Side-chain substitutions in a nanobody directed at a WYL domain-containing protein

The target is a WYL domain-containing protein from Bacillaceae, or possibly one domain of it.

Target sequence: MVKQLEKARKEKRPIEIIYVKKDNAVSQRTILVYGVTDTYIKAYCLKKKQPRIFKLDSILAASFVKKTYPLYA

Starting nanobody (VHH), numbered sequentially along the chain: QVQLVESGGGLVQAGGSLRLSCAASGRIDDNFIVGWFRQAPGKEREFVAAILRFDGETYYADSVKGRFTISRDNAKNTVYLQMNSLKPEDTAVYYCAAAEVDDSNPYSERWYDYWGQGTQVTVSS

Predicted starting complex, target first:
């Protein structure tokens, strides 16, 4: 997973993640990754253009987005 | 569970400097983000600056970039806001805020769970 997130960061490609919060709430997010650390993923929410910081260990899955989400520049 | 106490506010002339401190008590670890917000009379509370305790990454409002510096001393559970080149429009109550990072937006007050009582900063012309 870390390799996919770092690739998404380097290529400036949207990536879709499944994220689990502390209260066990599960969500699907489309994000633009701008930072990858050993603990956190630093990203922008694509729809709201707001920065978000995610715990790496709380990301259940990641997959690249094809043709359904145009890049926002 | 976490208590925040601000200090260092006061009256200062325009062009002057102040350093605010936010001392945390309770369990605050490297997974926390700590930020400063301010509220001028009759205005909404606005973001000023924030710092990740883990790696020290910082976030600033555009209005304070280059003038304010946020820093941390994790051993003392304290975050500092160095305010230089102060202007009358910086006059406000400054609040320290903190949250554990978990799908967090550093710029938005709604993502912060713990708040101090505030410290007054007054900048005279």
């Amino acid at each position: 997973m870390v390799k996919q997130l770092e690739k998404a960061r380097k290529e400036k490609r949207p990536i879709e993640i499944i994220y689990v919060k502390k209260d066990n709430a599960v969500s699907q997010r489309t994000i633009l990754v701008y930072g990858v650390t050993d603990t956190y993923i630093k990203a922008y929410c694509l729809k709201k253009k707001q920065p978000r910081i995610f715990k790496l260990d709380s990301i259940l899955a990641a997959s690249f987005v094809k043709k359904t989400y145009p890049l926002y520049a | 569970q976490v208590q925040l106490v601000e200090s260092g506010g006061g009256l200062v002339q325009a062009g002057g400097s102040l350093r605010l401190s936010c001392a945390a008590s309770g369990r605050i670890d490297d997974n926390f983000i700590v930020g400063w917000f301010r509220q001028a009379p009759g205005k909404e509370r606005e973001f000023v600056a924030a710092i990740l305790r883990f790696d020290g990454e910082t976030y600033y409002a555009d209005s304070v970039k280059g003038r304010f510096t946020i820093s941390r001393d994790n051993a003392k559970n304290t975050v500092y806001l160095q305010m230089n080149s102060l202007k009358p429009e910086d006059t406000a109550v400054y609040y320290c805020a903190a949250a554990e990072v978990d799908d967090s937006n550093p710029y938005s007050e709604r993502w912060y769970d713990y708040w101090g009582q505030g410290t007054q900063v007054t900048v005279s012309s």

All structures and binding effects described here are computational predictions, and none is an experimental measurement.

The first variant, S104Y in CDR3, is predicted to be deleterious. In the starting nanobody, S104 forms a backbone-to-backbone hydrogen bond with target I53, whereas the tyrosine variant cannot be placed reliably on the target. A large ring may be hard to accommodate where the two main chains meet. The starting design remains the parent sequence, the best so far and the basis for the next variant.

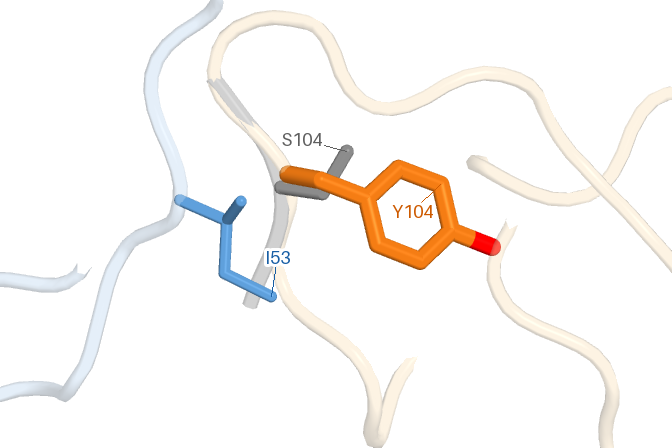
S104Y beside target I53, with the old side chain in gray, the new one in orange and the target in blue. Only one of the repeated predictions is pictured each time, with dashes for its possible hydrogen bonds; the description keeps to bonds found in a majority of the models.

Combining V101I and N105L in CDR3 gives a much lower predicted affinity, and neither is kept. In the parent sequence, V101 rests against target Y40 and I53, while N105 only grazes target Q50, P51 and R52. Both substitutions add hydrophobic bulk, but without a dependable model of the complex, the loss cannot be traced to either.

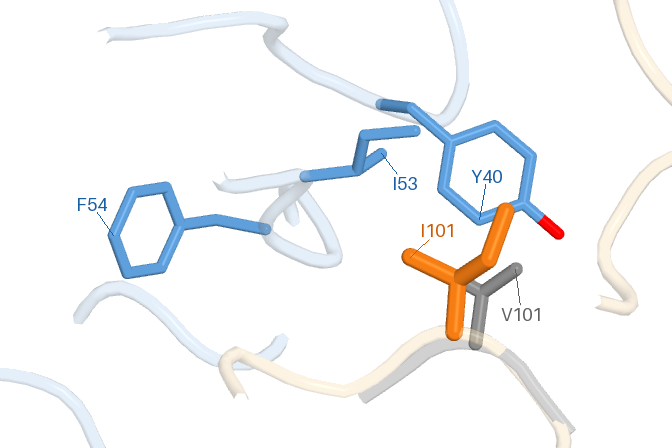
V101I with target Y40, I53 and F54.

The CDR2 variant carrying L52I and D55S is less likely to bind, by the model, and is set aside. Binder L52 originally lies against target I53, and D55 forms a salt bridge with target K42. The new binding geometry is uncertain, so either the lost charge or the branching of isoleucine close to the backbone could be responsible.

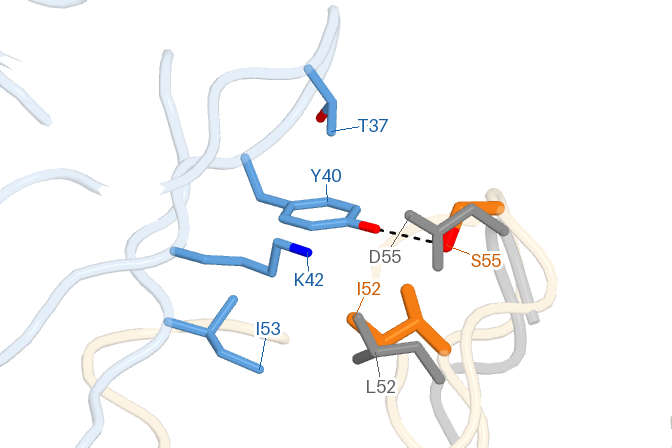
L52I and D55S with target T37, Y40, K42 and I53.

Together, N31D in CDR1 and Y107L in CDR3 are predicted to be beneficial. Where N31 hydrogen-bonds to target Y40, D31 sits against that ring and forms a salt bridge with target K55. L107 preserves the contact that tyrosine makes with target P51. Elsewhere, binder F54 trades target T39 for I53, and binder V101 reaches target F54. The new charge pair is a plausible contributor, although its effect is not isolated. Both substitutions enter the parent sequence.

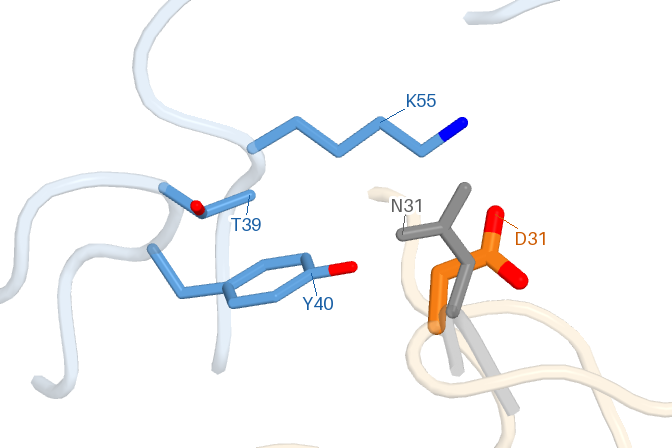
N31D with target T39, Y40 and K55.

With D55E and S104T, predicted affinity is lower. The longer E55 retains the salt bridge to target K42 and adds a hydrogen bond to target T37, while T104 keeps the backbone bond to target I53. However, binder D31 and F54 lose their packing against target Y40 and I53, respectively, and binder Y59 loses a hydrogen bond to target Y34. These losses may outweigh the local gain, and the pair is dropped.

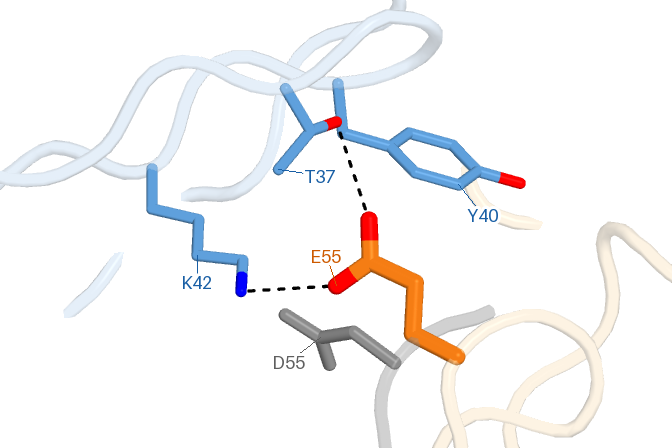
D55E with target T37, Y40 and K42.

S104V alone makes the nanobody more likely to bind, by the model, and is carried forward. The backbone bond to target I53 persists, while binder F54 shifts from target I53 back to T39 and binder V101 leaves target F54. These contacts do not readily explain the gain. Valine is compact, nonpolar and favors an extended backbone, which may suit pairing with a target strand.

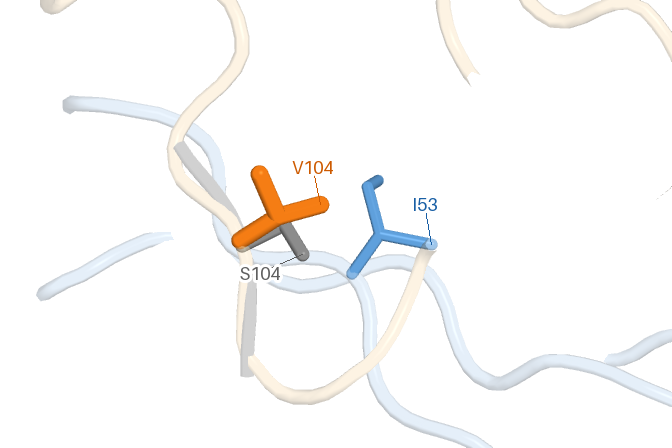
S104V beside target I53.

Pairing L52I with Y59R in CDR2 is predicted to be strongly deleterious, so the parent sequence stands. L52 at this stage only brushes target K42, whereas Y59 hydrogen-bonds to target Y34 and leans on target P51. No reliable bound arrangement emerges for the variant. Replacing a ring with a positive charge near a basic surface could be costly, but L52I, present in both unfavorable CDR2-only pairs, may also contribute.

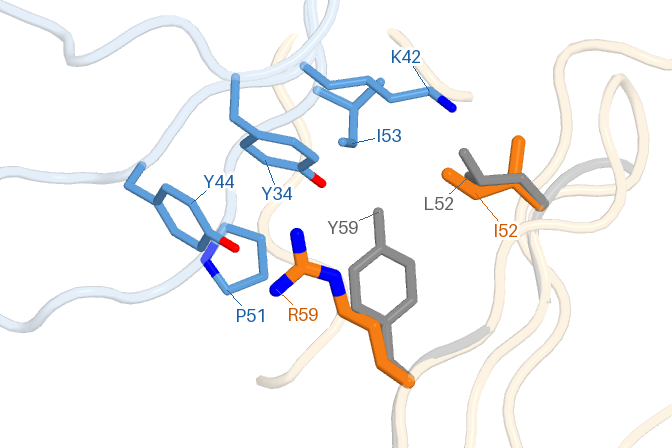
Y59R and L52I, overlaid on the parent's pose, with target Y34, K42, Y44, P51 and I53.

The CDR2 substitution R53L raises predicted affinity and joins the parent sequence. Neither side chain makes a persistent contact with the target, so the effect appears indirect. Neighboring binder F54 leaves target T39 for K42 and I53, while binder E57 loses its packing against K42. Removing the arginine may adjust the loop or reduce repulsion from the target's lysines.

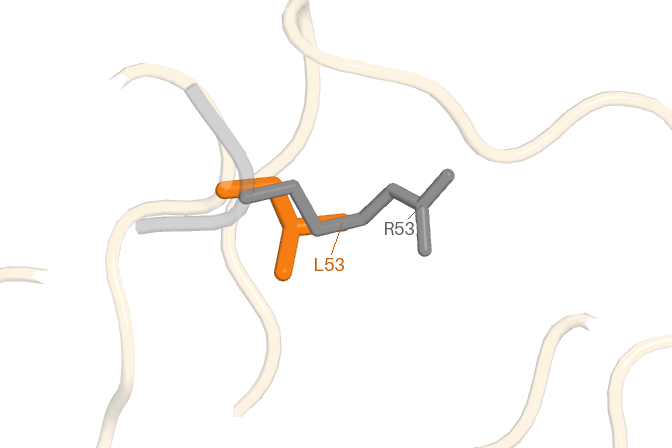
R53L, with no target residue near enough to be drawn.

A variant with D103G and the reversion L107Y is far less likely to bind, by the model, and is discarded. D103 forms salt bridges with target R29 and R52 and nestles against target Y19 and F54; glycine retains only the backbone bond to target I53. Either residue at binder position 107 contacts target P51, but binder F54 and Y59 lose contacts. Removal of the aspartate side chain is the likelier cause, although the substitutions are not separated.

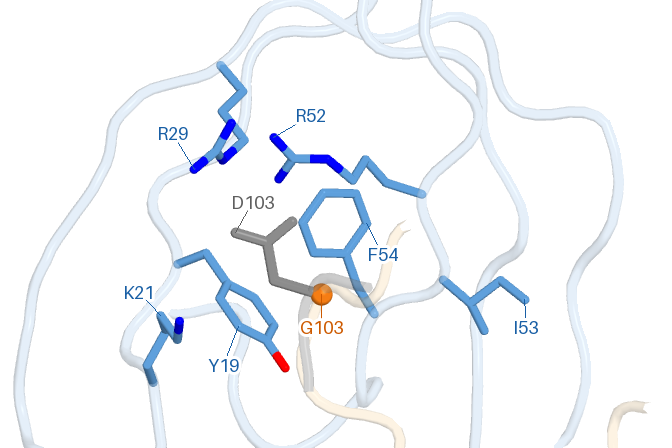
D103G with target Y19, K21, R29, R52, I53 and F54.

F54R in CDR2 is predicted to be neutral. The phenylalanine lies against target Y40, K42 and I53, and the arginine against target T39 and Y40. Binder D31 loses a hydrogen bond to Y40 as the backbone of D30 gains one, and binder P106 gains contact with I53 as L52 loses it. These exchanges seem to balance, and the parent sequence keeps phenylalanine.

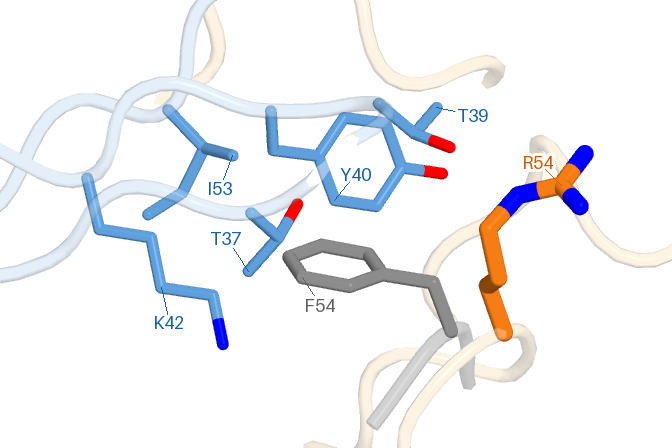
Binder F54R with target T37, T39, Y40, K42 and I53.

Predicted affinity is essentially unchanged by E100F in CDR3, which is not adopted. The glutamate's salt bridge with target K22 gives way to a glancing contact from the ring. This charge pair therefore appears to contribute little, perhaps because a lysine on a loop is readily solvated by water.

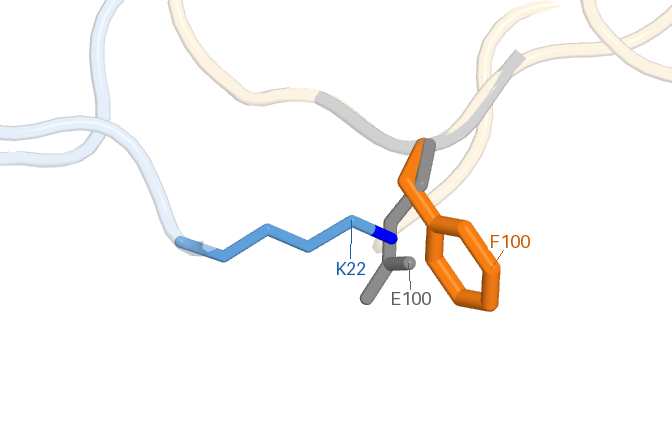
E100F beside target K22.

D102S with N105T is predicted to be strongly deleterious and is not retained. D102 hydrogen-bonds to target Y19 and the backbone of target K22 while fitting against Y19 and K21, and N105 hydrogen-bonds to target Q50. The shorter hydroxyl side chains may fail to reach these partners, but the variant's placement is too uncertain to show which bonds are lost.

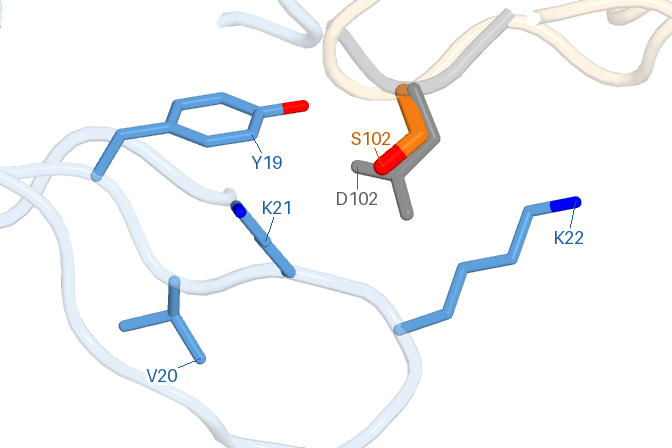
D102S with target Y19, V20, K21 and K22.

For L52N combined with D103S, predicted affinity is much lower, and the parent sequence is unchanged. S103 still contacts target Y19 and F54 and hydrogen-bonds to target R52 and the I53 backbone, but both salt bridges disappear. The polar N52 keeps little of leucine's contact with target I53, and binder Y59 loses its bond to target Y34. The result suggests that hydrogen bonds cannot replace the charge at position 103, though L52N may share responsibility.

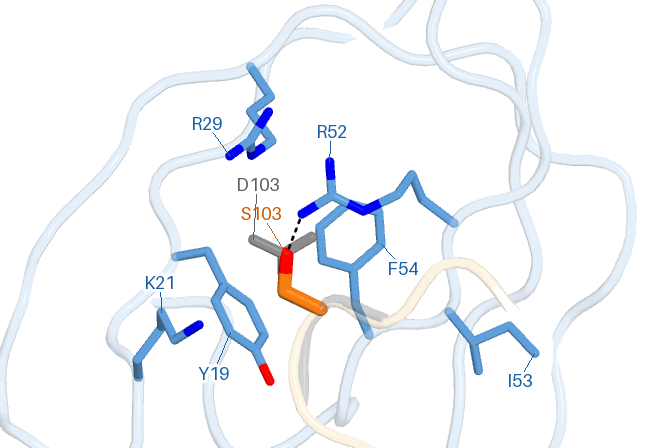
D103S with target Y19, K21, R29, R52, I53 and F54.

Introducing D30L and F54V leaves the nanobody less likely to bind, by the model, and neither is kept. Position 30 in CDR1 only skims target Y40 with either side chain. The smaller V54 keeps target Y40 but no longer reaches K42 or I53, and binder V104 loses packing against I53. Reduced nonpolar contact and the removal of a negative charge are both possible causes.

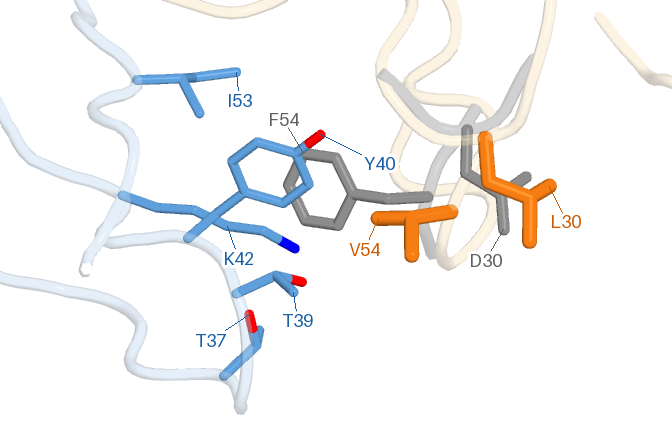
Binder F54V and D30L with target T37, T39, Y40, K42 and I53.

D103E is predicted to be neutral, so aspartate stays. Glutamate preserves the salt bridges to target R29 and R52, the contacts with target Y19 and F54, and the backbone bond to target I53. An added backbone hydrogen bond to Y19 and packing against R52 bring no evident advantage. Alongside the glycine and serine variants, this suggests that charge matters more here than exact length.

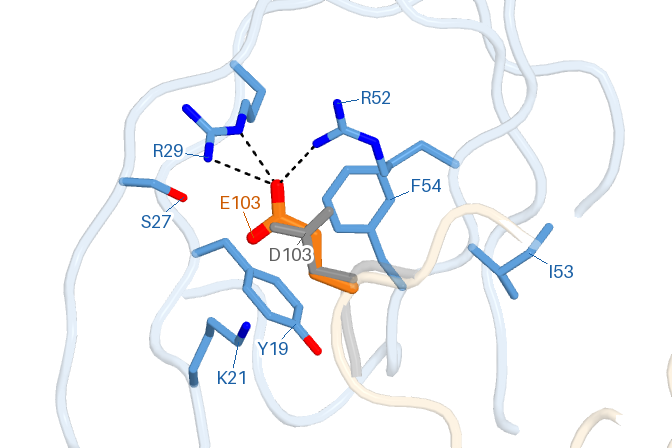
D103E with target Y19, K21, S27, R29, R52, I53 and F54.

The variant bearing F54W and V104M has a much lower predicted affinity and is set aside. W54 contacts target T39 and Y40, giving up K42 and I53, and M104 keeps the backbone bond to I53 without valine's packing. Binder L52 also leaves target I53, which binder Y59 and P106 now touch, and Y59 loses target P51. One or both larger side chains may disturb the fit around I53.

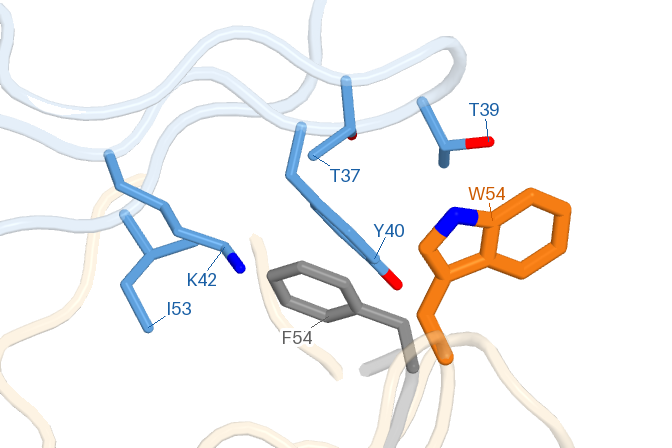
Binder F54W with target T37, T39, Y40, K42 and I53.

V101I together with W111D in CDR3 is predicted to be beneficial, and both are kept. I101 contacts target Y40 and I53 as valine does, while D111 replaces tryptophan's packing against target R52 with a salt bridge. Binder D103 gains packing against target R29 and a backbone hydrogen bond to R52, and binder P106 meets target I53. Better charge pairing is a reasonable explanation, but neither substitution is tested alone. Since isoleucine is tolerated here, the earlier loss with V101I and N105L may reflect N105L or the different parent sequence.

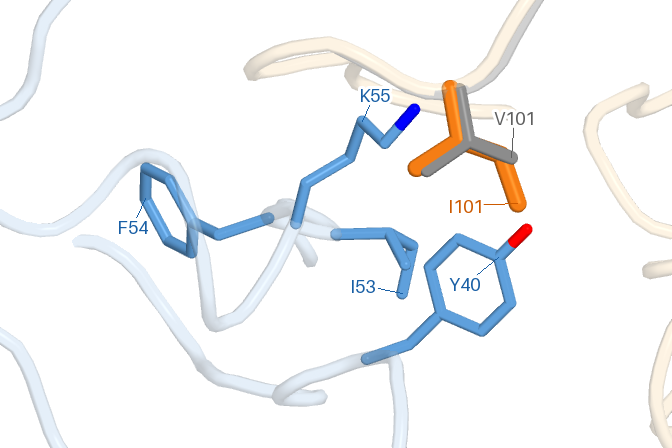
V101I with target Y40, I53, F54 and K55.

This last variant is the best overall. It carries N31D, R53L, V101I, S104V, Y107L and W111D, has a confidently modelled interface, and has a much higher predicted affinity than the starting nanobody.

Final sequence: QVQLVESGGGLVQAGGSLRLSCAASGRIDDDFIVGWFRQAPGKEREFVAAILLFDGETYYADSVKGRFTISRDNAKNTVYLQMNSLKPEDTAVYYCAAAEIDDVNPLSERDYDYWGQGTQVTVSS

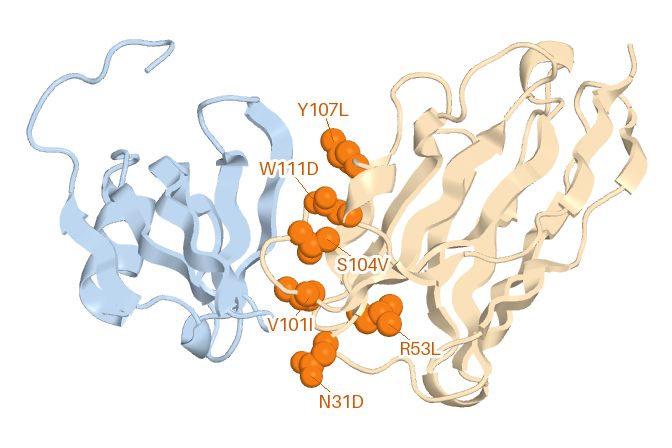
The whole final complex, with the target in pale blue, the binder in pale orange and side chains that differ from the start as orange spheres.

The predictions favor a binder that meets this target's basic residues with acidic side chains. In CDR3, aspartate or glutamate at position 103 bridges target R29 and R52, D111 also pairs with R52, and D102 hydrogen-bonds to target Y19 and the K22 backbone. Binder D55 and E57 pair with target K42, and D31 hydrogen-bonds to target Y40 in the final complex. Not every salt bridge matters equally, as that of E100 appears dispensable.

The predictions also favor close packing around target Y40, P51 and I53. Binder residues 103 and 104 bond to the I53 backbone, with valine the preferred side chain tried at 104. Binder L52, F54, I101, P106 and L107 supply nonpolar contact, although arginine is tolerated at 54, and leucine is preferred to arginine at 53. Binder Y59 and N105 add hydrogen bonds to target Y34 and Q50. The changes to avoid, inferred mostly from paired substitutions, are bulky residues at 104, loss of the acid at 55, 102 or 103, valine or tryptophan at 54, and replacement of L52, Y59 or N105.